Side-chain replacements in a minibinder designed against ThvES_00016890

The starting design is a helical minibinder of 80 residues that lays its first two helices against the nucleoid-associated protein ThvES_00016890 from Epsilonproteobacteria. All structures and binding effects described here are computed rather than measured.

Target sequence: MFGKLGDLDLSEFQNAFTEMQKKVKESEAEAEEKLLKAKAGGGMVEATINGKGEFVDISIDESLSDDFDSLKILLIAVVNDALKMAKEEQKKSAMNIVSNSLGGMR

Starting design: SEEERRRTLALMLAIVLTAGLVEDEDDAERFKSVLEEALKEVENERARRFIRAMIELLENYDGDESFKEKAIEEFIRALQ

Predicted starting complex, target first:
């Protein structure tokens, strides 16, 4: 990609990219372990999403089994909230990679 | 040294990738604060110039989609 003489060669770029991929993989492993829980309807519907944006559980109170209208409303709410939480976690993780990279620059 | 250059490039890569996640002024302000702290600790002049350029872009963030293109342009400039 950038094989310019005197500044950067392709192997240096590939090595830096590999180091970044390693940090991203470490961040993803940490993210999979982080569980985020969104709640709606006083907790009658709960969704659990991990930091990678993968849903791992949905909990629904039995009182909603005969009320599809309420269930649909509460499901939409928890899914949207959970996705927002996962997105914010991804932003935090990216900024932490930047901050943690500084420890090797000192 | 080769190790210093590698870490410098990795840091700059992390910065440009994080810039790609900025979606609003709150994101831009939080990331600018991270970069301001980085500038206090980074000694490599190439990285320092890139960080200052990114801080300026973040200070002028206005929600324009051209922000991502500008961040990439600054990254490419810093590689030269």
């Amino acid at each position: 990609m950038f094989g310019k003489l005197g500044d950067l060669d392709l192997s240096e770029f590939q090595n830096a990219f590999t180091e970044m991929q390693k940090k991203v993989k470490e961040s993803e492993a940490e993210a999979e372990e982080k569980l985020l829980k969104a709640k709606a309807g006083g907790g009658m519907v709960e969704a659990t999403i991990n930091g990678k944006g993968e849903f791992v559980d949905i909990s629904i109170d039995e009182s909603l089994s005969d009320d599809f209208d309420s269930l649909k409303i509460l499901l939409i709410a928890v899914v949207n909230d959970a996705l927002k939480m996962a997105k914010e976690e991804q932003k935090k993780s990216a900024m932490n990679i930047v901050s943690n990279s500084l420890g090797g620059m000192r | 040294s080769e190790e210093e250059r590698r870490r410098t490039l990795a840091l700059m890569l992390a910065i440009v990738l994080t810039a790609g996640l900025v979606e609003d002024e709150d994101d831009a302000e939080r990331f600018k604060s991270v970069l301001e702290e980085a500038l206090k600790e980074v000694e490599n002049e190439r990285a320092r110039r890139f960080i200052r350029a990114m801080i300026e872009l973040l200070e002028n963030y206005d929600g324009d989609e051209s922000f991502k293109e500008k961040a990439i342009e600054e990254f490419i400039r810093a590689l030269q």

Binder helix 1 meets two helical stretches of the target. Its L9, A10, L13 and A14 rest on the stretch from target E12 to M20, while its L11, I15, T18 and L21 follow the stretch from target K91 to L102. Binder helix 2 covers target M95, V98 and L102. Salt bridges border this largely nonpolar surface: binder R5 and R6 pair with target E12 and E19, and binder E23, D27 and R30 with the cluster of target K87, E88 and K91. Each candidate makes replacements in the working design, meaning the best binder so far.

1. There is reason to expect that E23→M + E41→L makes binding to the target weaker. Methionine gives up the salt bridges to target K87 and K91 and only grazes them, while leucine trades a salt bridge with target R106 for packing on target L102. The lost charge pairs are a plausible cause, though the two replacements cannot be judged separately. Neither is kept.

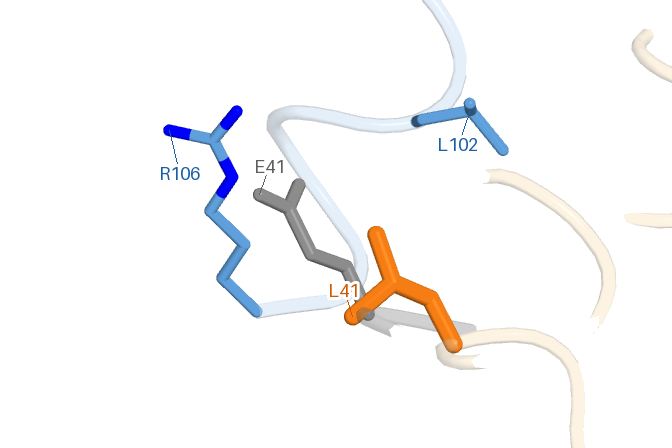
E41→L near target L102 and R106, with the old side chain in gray, the new one in orange and target residues in blue. Dashes in these pictures mark polar contacts in a single prediction; only those that persist from model to model count as bonds in the text.

2. D27→A seems to hurt predicted binding and is discarded. Aspartate lies against target K91 and forms a salt bridge with it, despite the like charge of target E88 nearby. Alanine holds no lasting contact, and the binder adopts a different pose, which suggests that the aspartate helps position it.

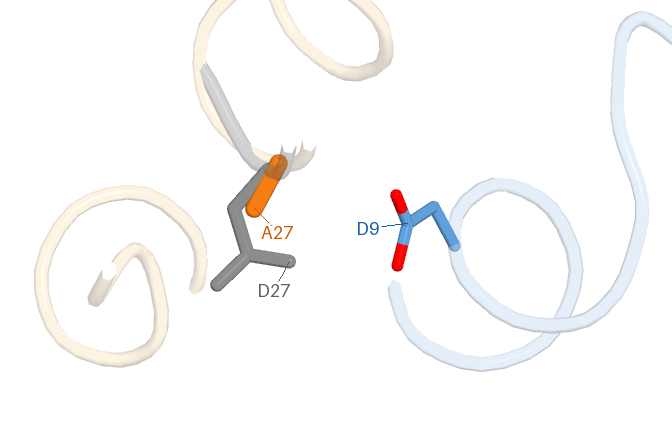
D27→A near target D9, with the old binder laid onto the new pose.

3. The E2→L + I76→A variant shows essentially unchanged binding in the prediction. Leucine settles on target E12, whereas glutamate only brushed target N15, and binder position 76 has no steady partner on the target in either form. The added packing brings no evident benefit, and the working design stays as it is.

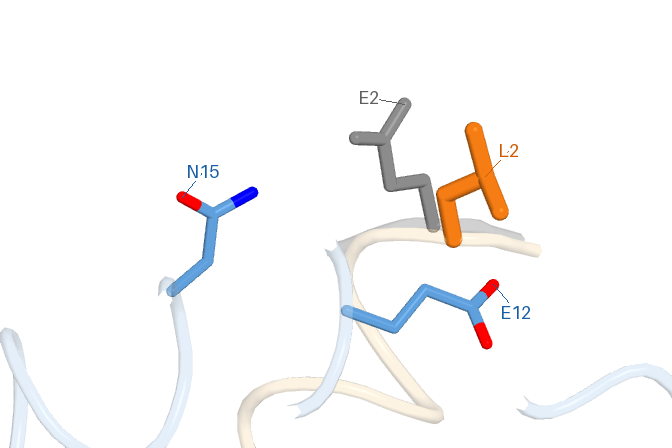
E2→L beside target E12 and N15.

4. There is reason to expect that S33→G makes binding neither stronger nor weaker. This position in binder helix 2 makes no sustained contact with the target before or after. Glycine generally destabilizes helices, but no cost is apparent here. Serine stays.

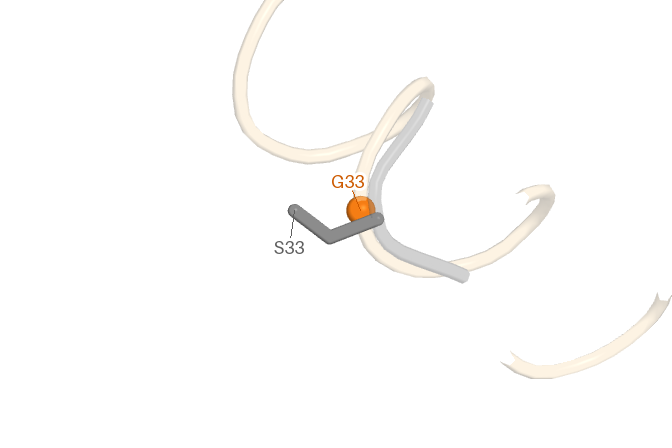
S33→G, with no target residue close enough to be drawn.

5. R5→K + L9→Q appears to hurt modelled binding and is not kept. Lysine preserves the packing and salt bridge with target E12. Glutamine, however, only skims target E12 and A16, where leucine packed against both and against target L8. Binder A10, L11 and L13 also lose contacts. A polar amide on a partly nonpolar patch is the likelier cause, although it is not tested alone.

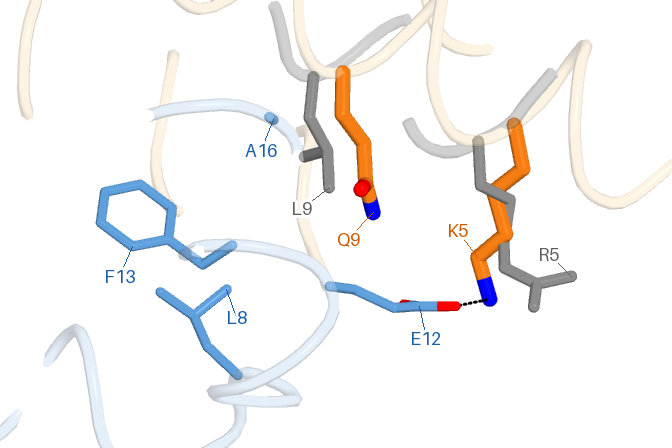
R5→K + L9→Q among target L8, E12, F13 and A16.

6. The R5→Q + Q80→N variant shows about the same computed binding and is set aside. Glutamine loses the salt bridge to target E12, and the binder's last residue shifts its glancing contact from target D7 to target L5 and G6. The charge pair at binder position 5 therefore looks dispensable.

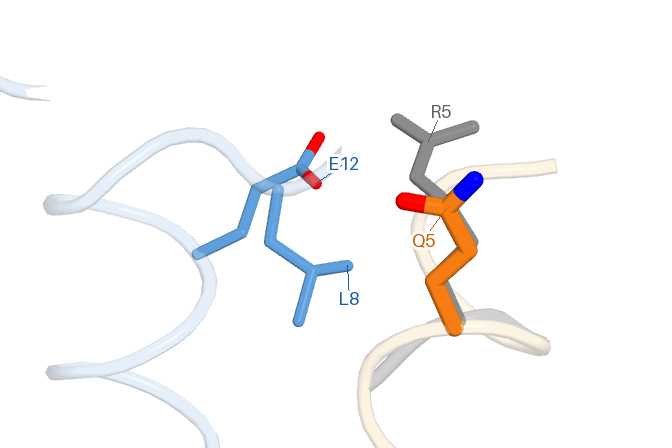
R5→Q beside target L8 and E12.

7. L21→M is expected to make binding neither stronger nor weaker. Methionine keeps the packing on target K91 and extends to target Q90, while binder L11 loses contact with target S101. Either nonpolar side chain seems able to lie along the lysine's hydrocarbon stem. Leucine remains.

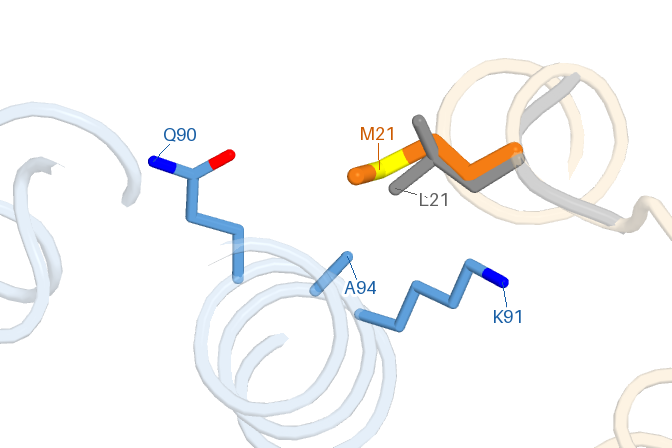
L21→M near target Q90, K91 and A94.

8. D27→N seems to hurt predicted binding and is dropped. Asparagine has nearly the shape of aspartate but no charge. The salt bridge to target K91 disappears and the pose changes, leaving the new residue in faint contact with target L5 and G6. Together with the alanine result, this suggests that the negative charge matters here.

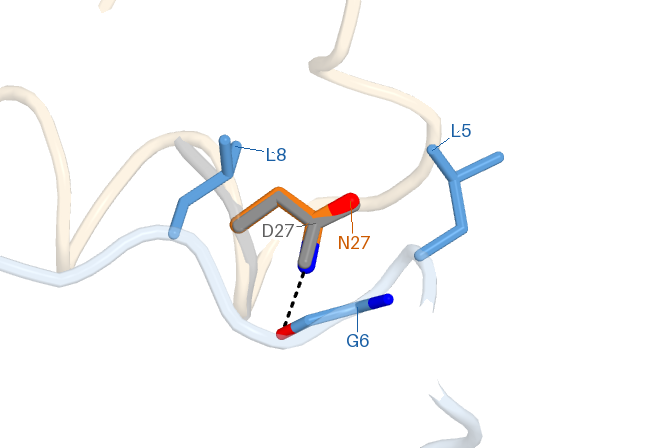
D27→N near target L5, G6 and L8, with the old binder laid onto the new pose.

9. The T8→L variant shows little change in modelled binding. Leucine packs against target M105, which threonine scarcely reached, and binder L9 gains contact with target L5. Both target residues lie in loops, whose possible mobility may limit the value of covering them. Threonine is retained.

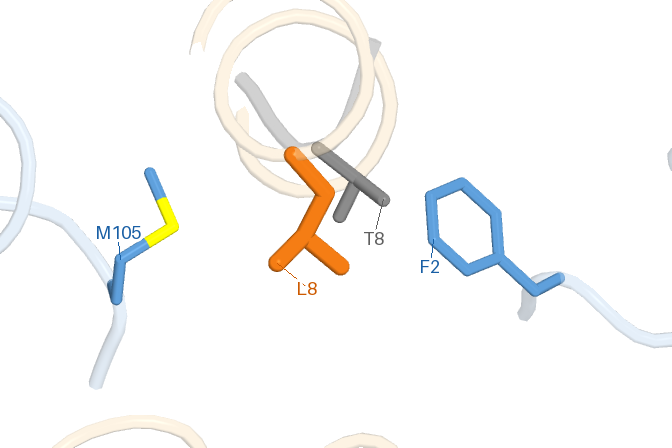
T8→L beside target F2 and M105.

10. There is reason to expect that A10→V makes binding stronger, and it enters the working design. Alanine in binder helix 1 packs only on target E19, whereas valine also reaches target A16 and K23. Elsewhere, binder A14 gains target I97 among other new contacts, while binder R6 and F31 lose some packing. The two extra methyl groups probably fill space along the target helix that alanine leaves open.

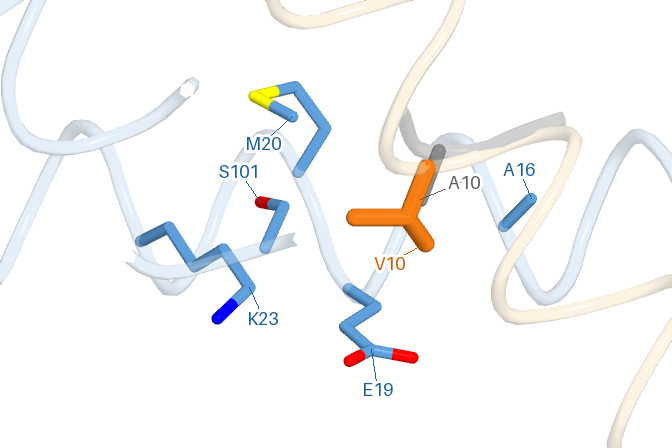
A10→V among target A16, E19, M20, K23 and S101.

11. L13→Y + A38→W seems to hurt predicted binding severely and is rejected. In the working design, binder L13 sits against target A16, F17 and M20, and binder A38 against target L102. The candidate cannot be placed reliably on the target, so its contacts are unknown. One or both aromatic rings may be too bulky for these sites.

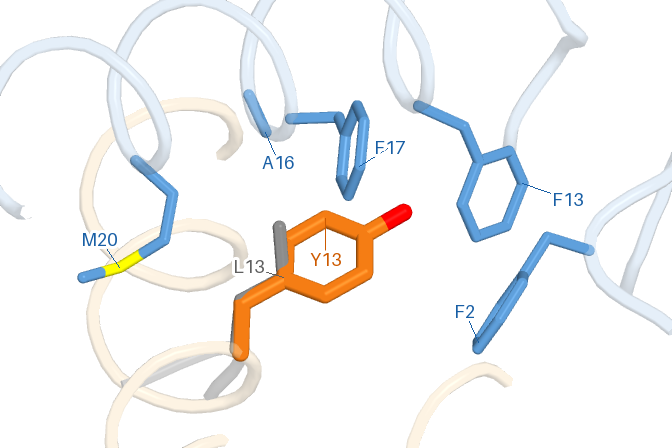
L13→Y with target F2, F13, A16, F17 and M20.

12. The T18→K + Q80→N variant shows far poorer computed binding and is also rejected. Threonine donates a hydrogen bond to the backbone of target A94 and packs on target A94 and M95, while the binder's terminal glutamine hardly meets the target. No trustworthy pose emerges after the replacements. Because Q80→N is tolerated in candidate 6, suspicion falls on the long, charged lysine in a closely packed site.

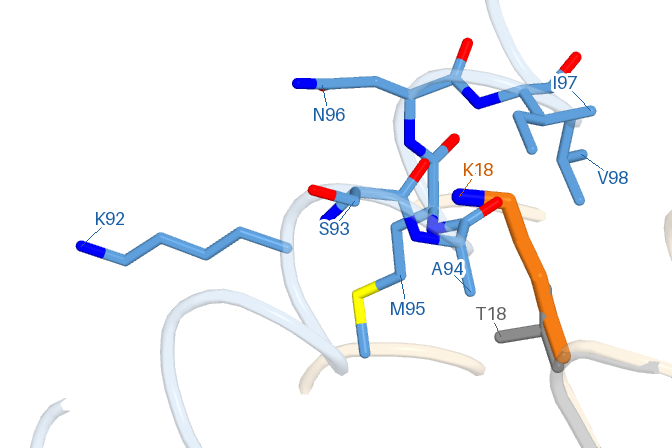
T18→K laid onto the earlier design's pose, beside target residues K92 through V98.

13. There is reason to expect that R30→E leaves binding about as strong as before. Reversing the charge removes a salt bridge with target E88, but also removes a like charge near target K91, and packing on target M95 persists. These effects may offset one another, and a new salt bridge from binder R46 to target D7 brings no clear gain. Arginine stays.

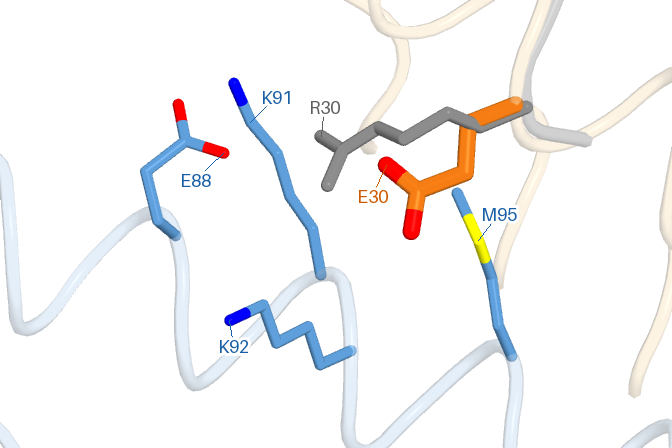
R30→E near target E88, K91, K92 and M95.

14. E23→L + F31→L appears to hurt modelled binding greatly and is not kept. Leucine at binder position 23 still rests on target K91 but cannot form the salt bridges to it and to target K87. Leucine at binder position 31 scarcely reaches target M95, which phenylalanine covered. The loss of charge echoes candidate 1, but the reduced packing may contribute as well.

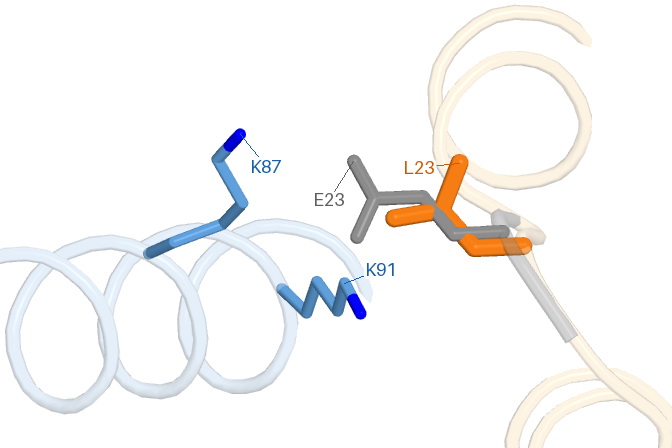
E23→L beside target K87 and K91.

15. The E2→R + L13→M variant shows better predicted binding, and both replacements join A10→V in the working design. Arginine turns a like-charge encounter with target E12 into a salt bridge with packing. Methionine keeps the contacts with target A16, F17 and M20 and adds target F13, perhaps because its flexible, unbranched chain adapts to the aromatic rings. Either replacement, or both, could account for the gain.

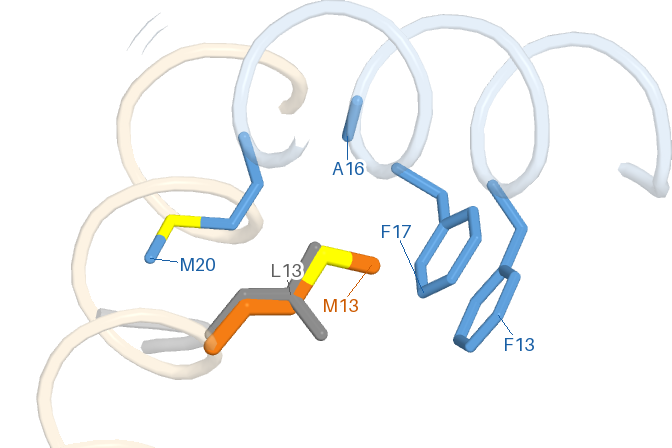
L13→M among target F13, A16, F17 and M20.

16. E23→D + R30→E is expected to make binding neither stronger nor weaker, and is not adopted. The shorter aspartate loses packing on target K91 but keeps the salt bridges to target K87 and K91. Glutamate again gives up target E88 while staying on target M95. At binder position 23, charge seems to matter more than length.

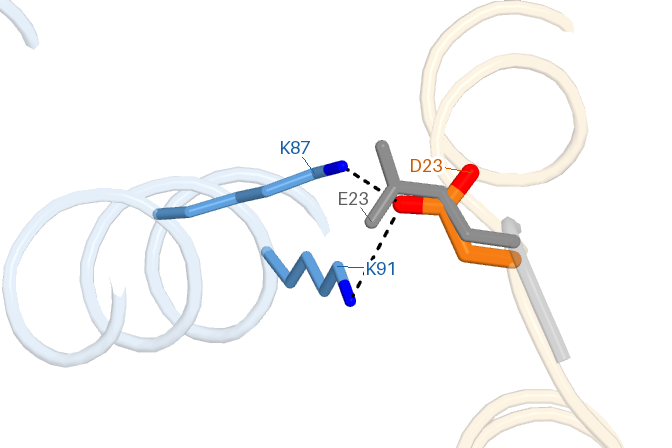
E23→D beside target K87 and K91.

17. D24→S + R30→E seems not to matter for computed binding, and the working design stands. Binder loop position 24 has no steady target contact as either residue, so its charge appears unnecessary. Glutamate at binder position 30 behaves as before, and a new contact between binder L11 and target M105 makes no evident difference.

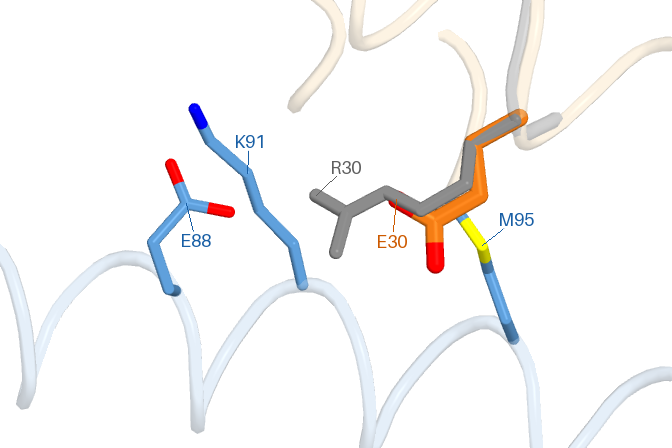
R30→E near target E88, K91 and M95.

18. The R30→E variant, now made alone on the updated working design, shows essentially unchanged predicted binding and is not kept. The salt bridge to target E88 is lost, packing on target M95 remains, and no other contact changes. This is the clearest indication that the bridge contributes little.

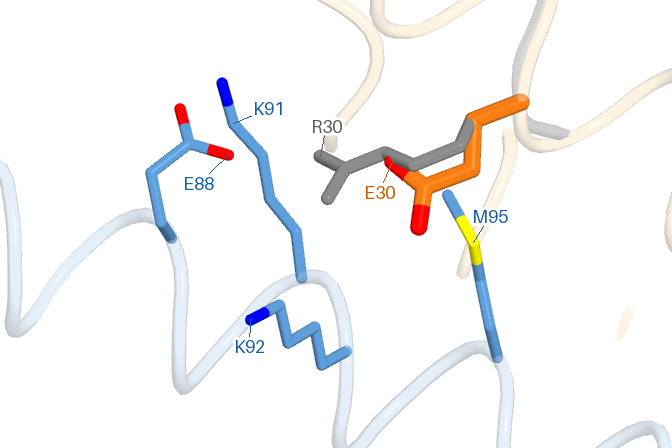
R30→E with target E88, K91, K92 and M95.

19. There is reason to expect that D27→E makes binding weaker, so aspartate stays. Glutamate keeps the packing and salt bridge with target K91 and no longer lies close to target E88, so its own contacts do not explain the result. Nearby, binder L21 loses target K91 and binder R30 loses target M95, although contacts form with target M105 and R106. The extra methylene may disturb the local fit.

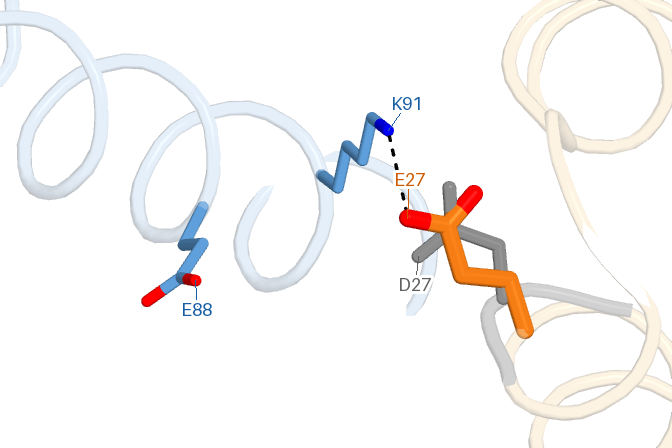
D27→E beside target E88 and K91.

The best design overall is candidate 15, which carries E2→R + A10→V + L13→M and is predicted to bind far better than the starting design, with a confidently modelled interface.

Final design: SREERRRTLVLMMAIVLTAGLVEDEDDAERFKSVLEEALKEVENERARRFIRAMIELLENYDGDESFKEKAIEEFIRALQ

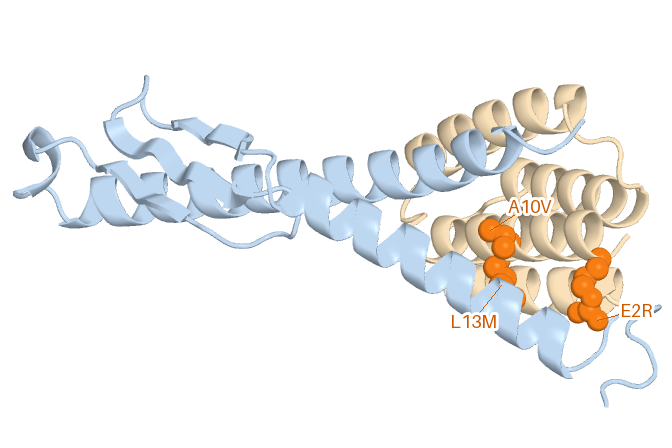
The whole final complex, with the target in pale blue, the binder in pale orange and the side chains that differ from the start as orange spheres.

The predictions favor a binder whose first helix presents medium-sized nonpolar side chains to the target surface from L8 to K23. Valine suits binder position 10, leucine appears to suit position 9, and methionine at position 13 is favored together with an arginine at position 2 that faces target E12. Against target A94, M95, V98 and L102, the results support keeping binder T18, F31 and A38, although each is replaced only alongside another residue.

At target K87 and K91, the predictions favor acidic partners: glutamate or aspartate at binder position 23, and specifically aspartate at position 27. The salt bridges of binder R5 and R30 seem optional, and extra packing from binder positions 8 and 21 offers little. The changes to avoid are neutralizing either acid, lengthening the one at position 27 and, on the evidence of paired replacements, placing a polar residue at binder position 9, lysine at 18, or bulky aromatic rings at 13 and 38 together.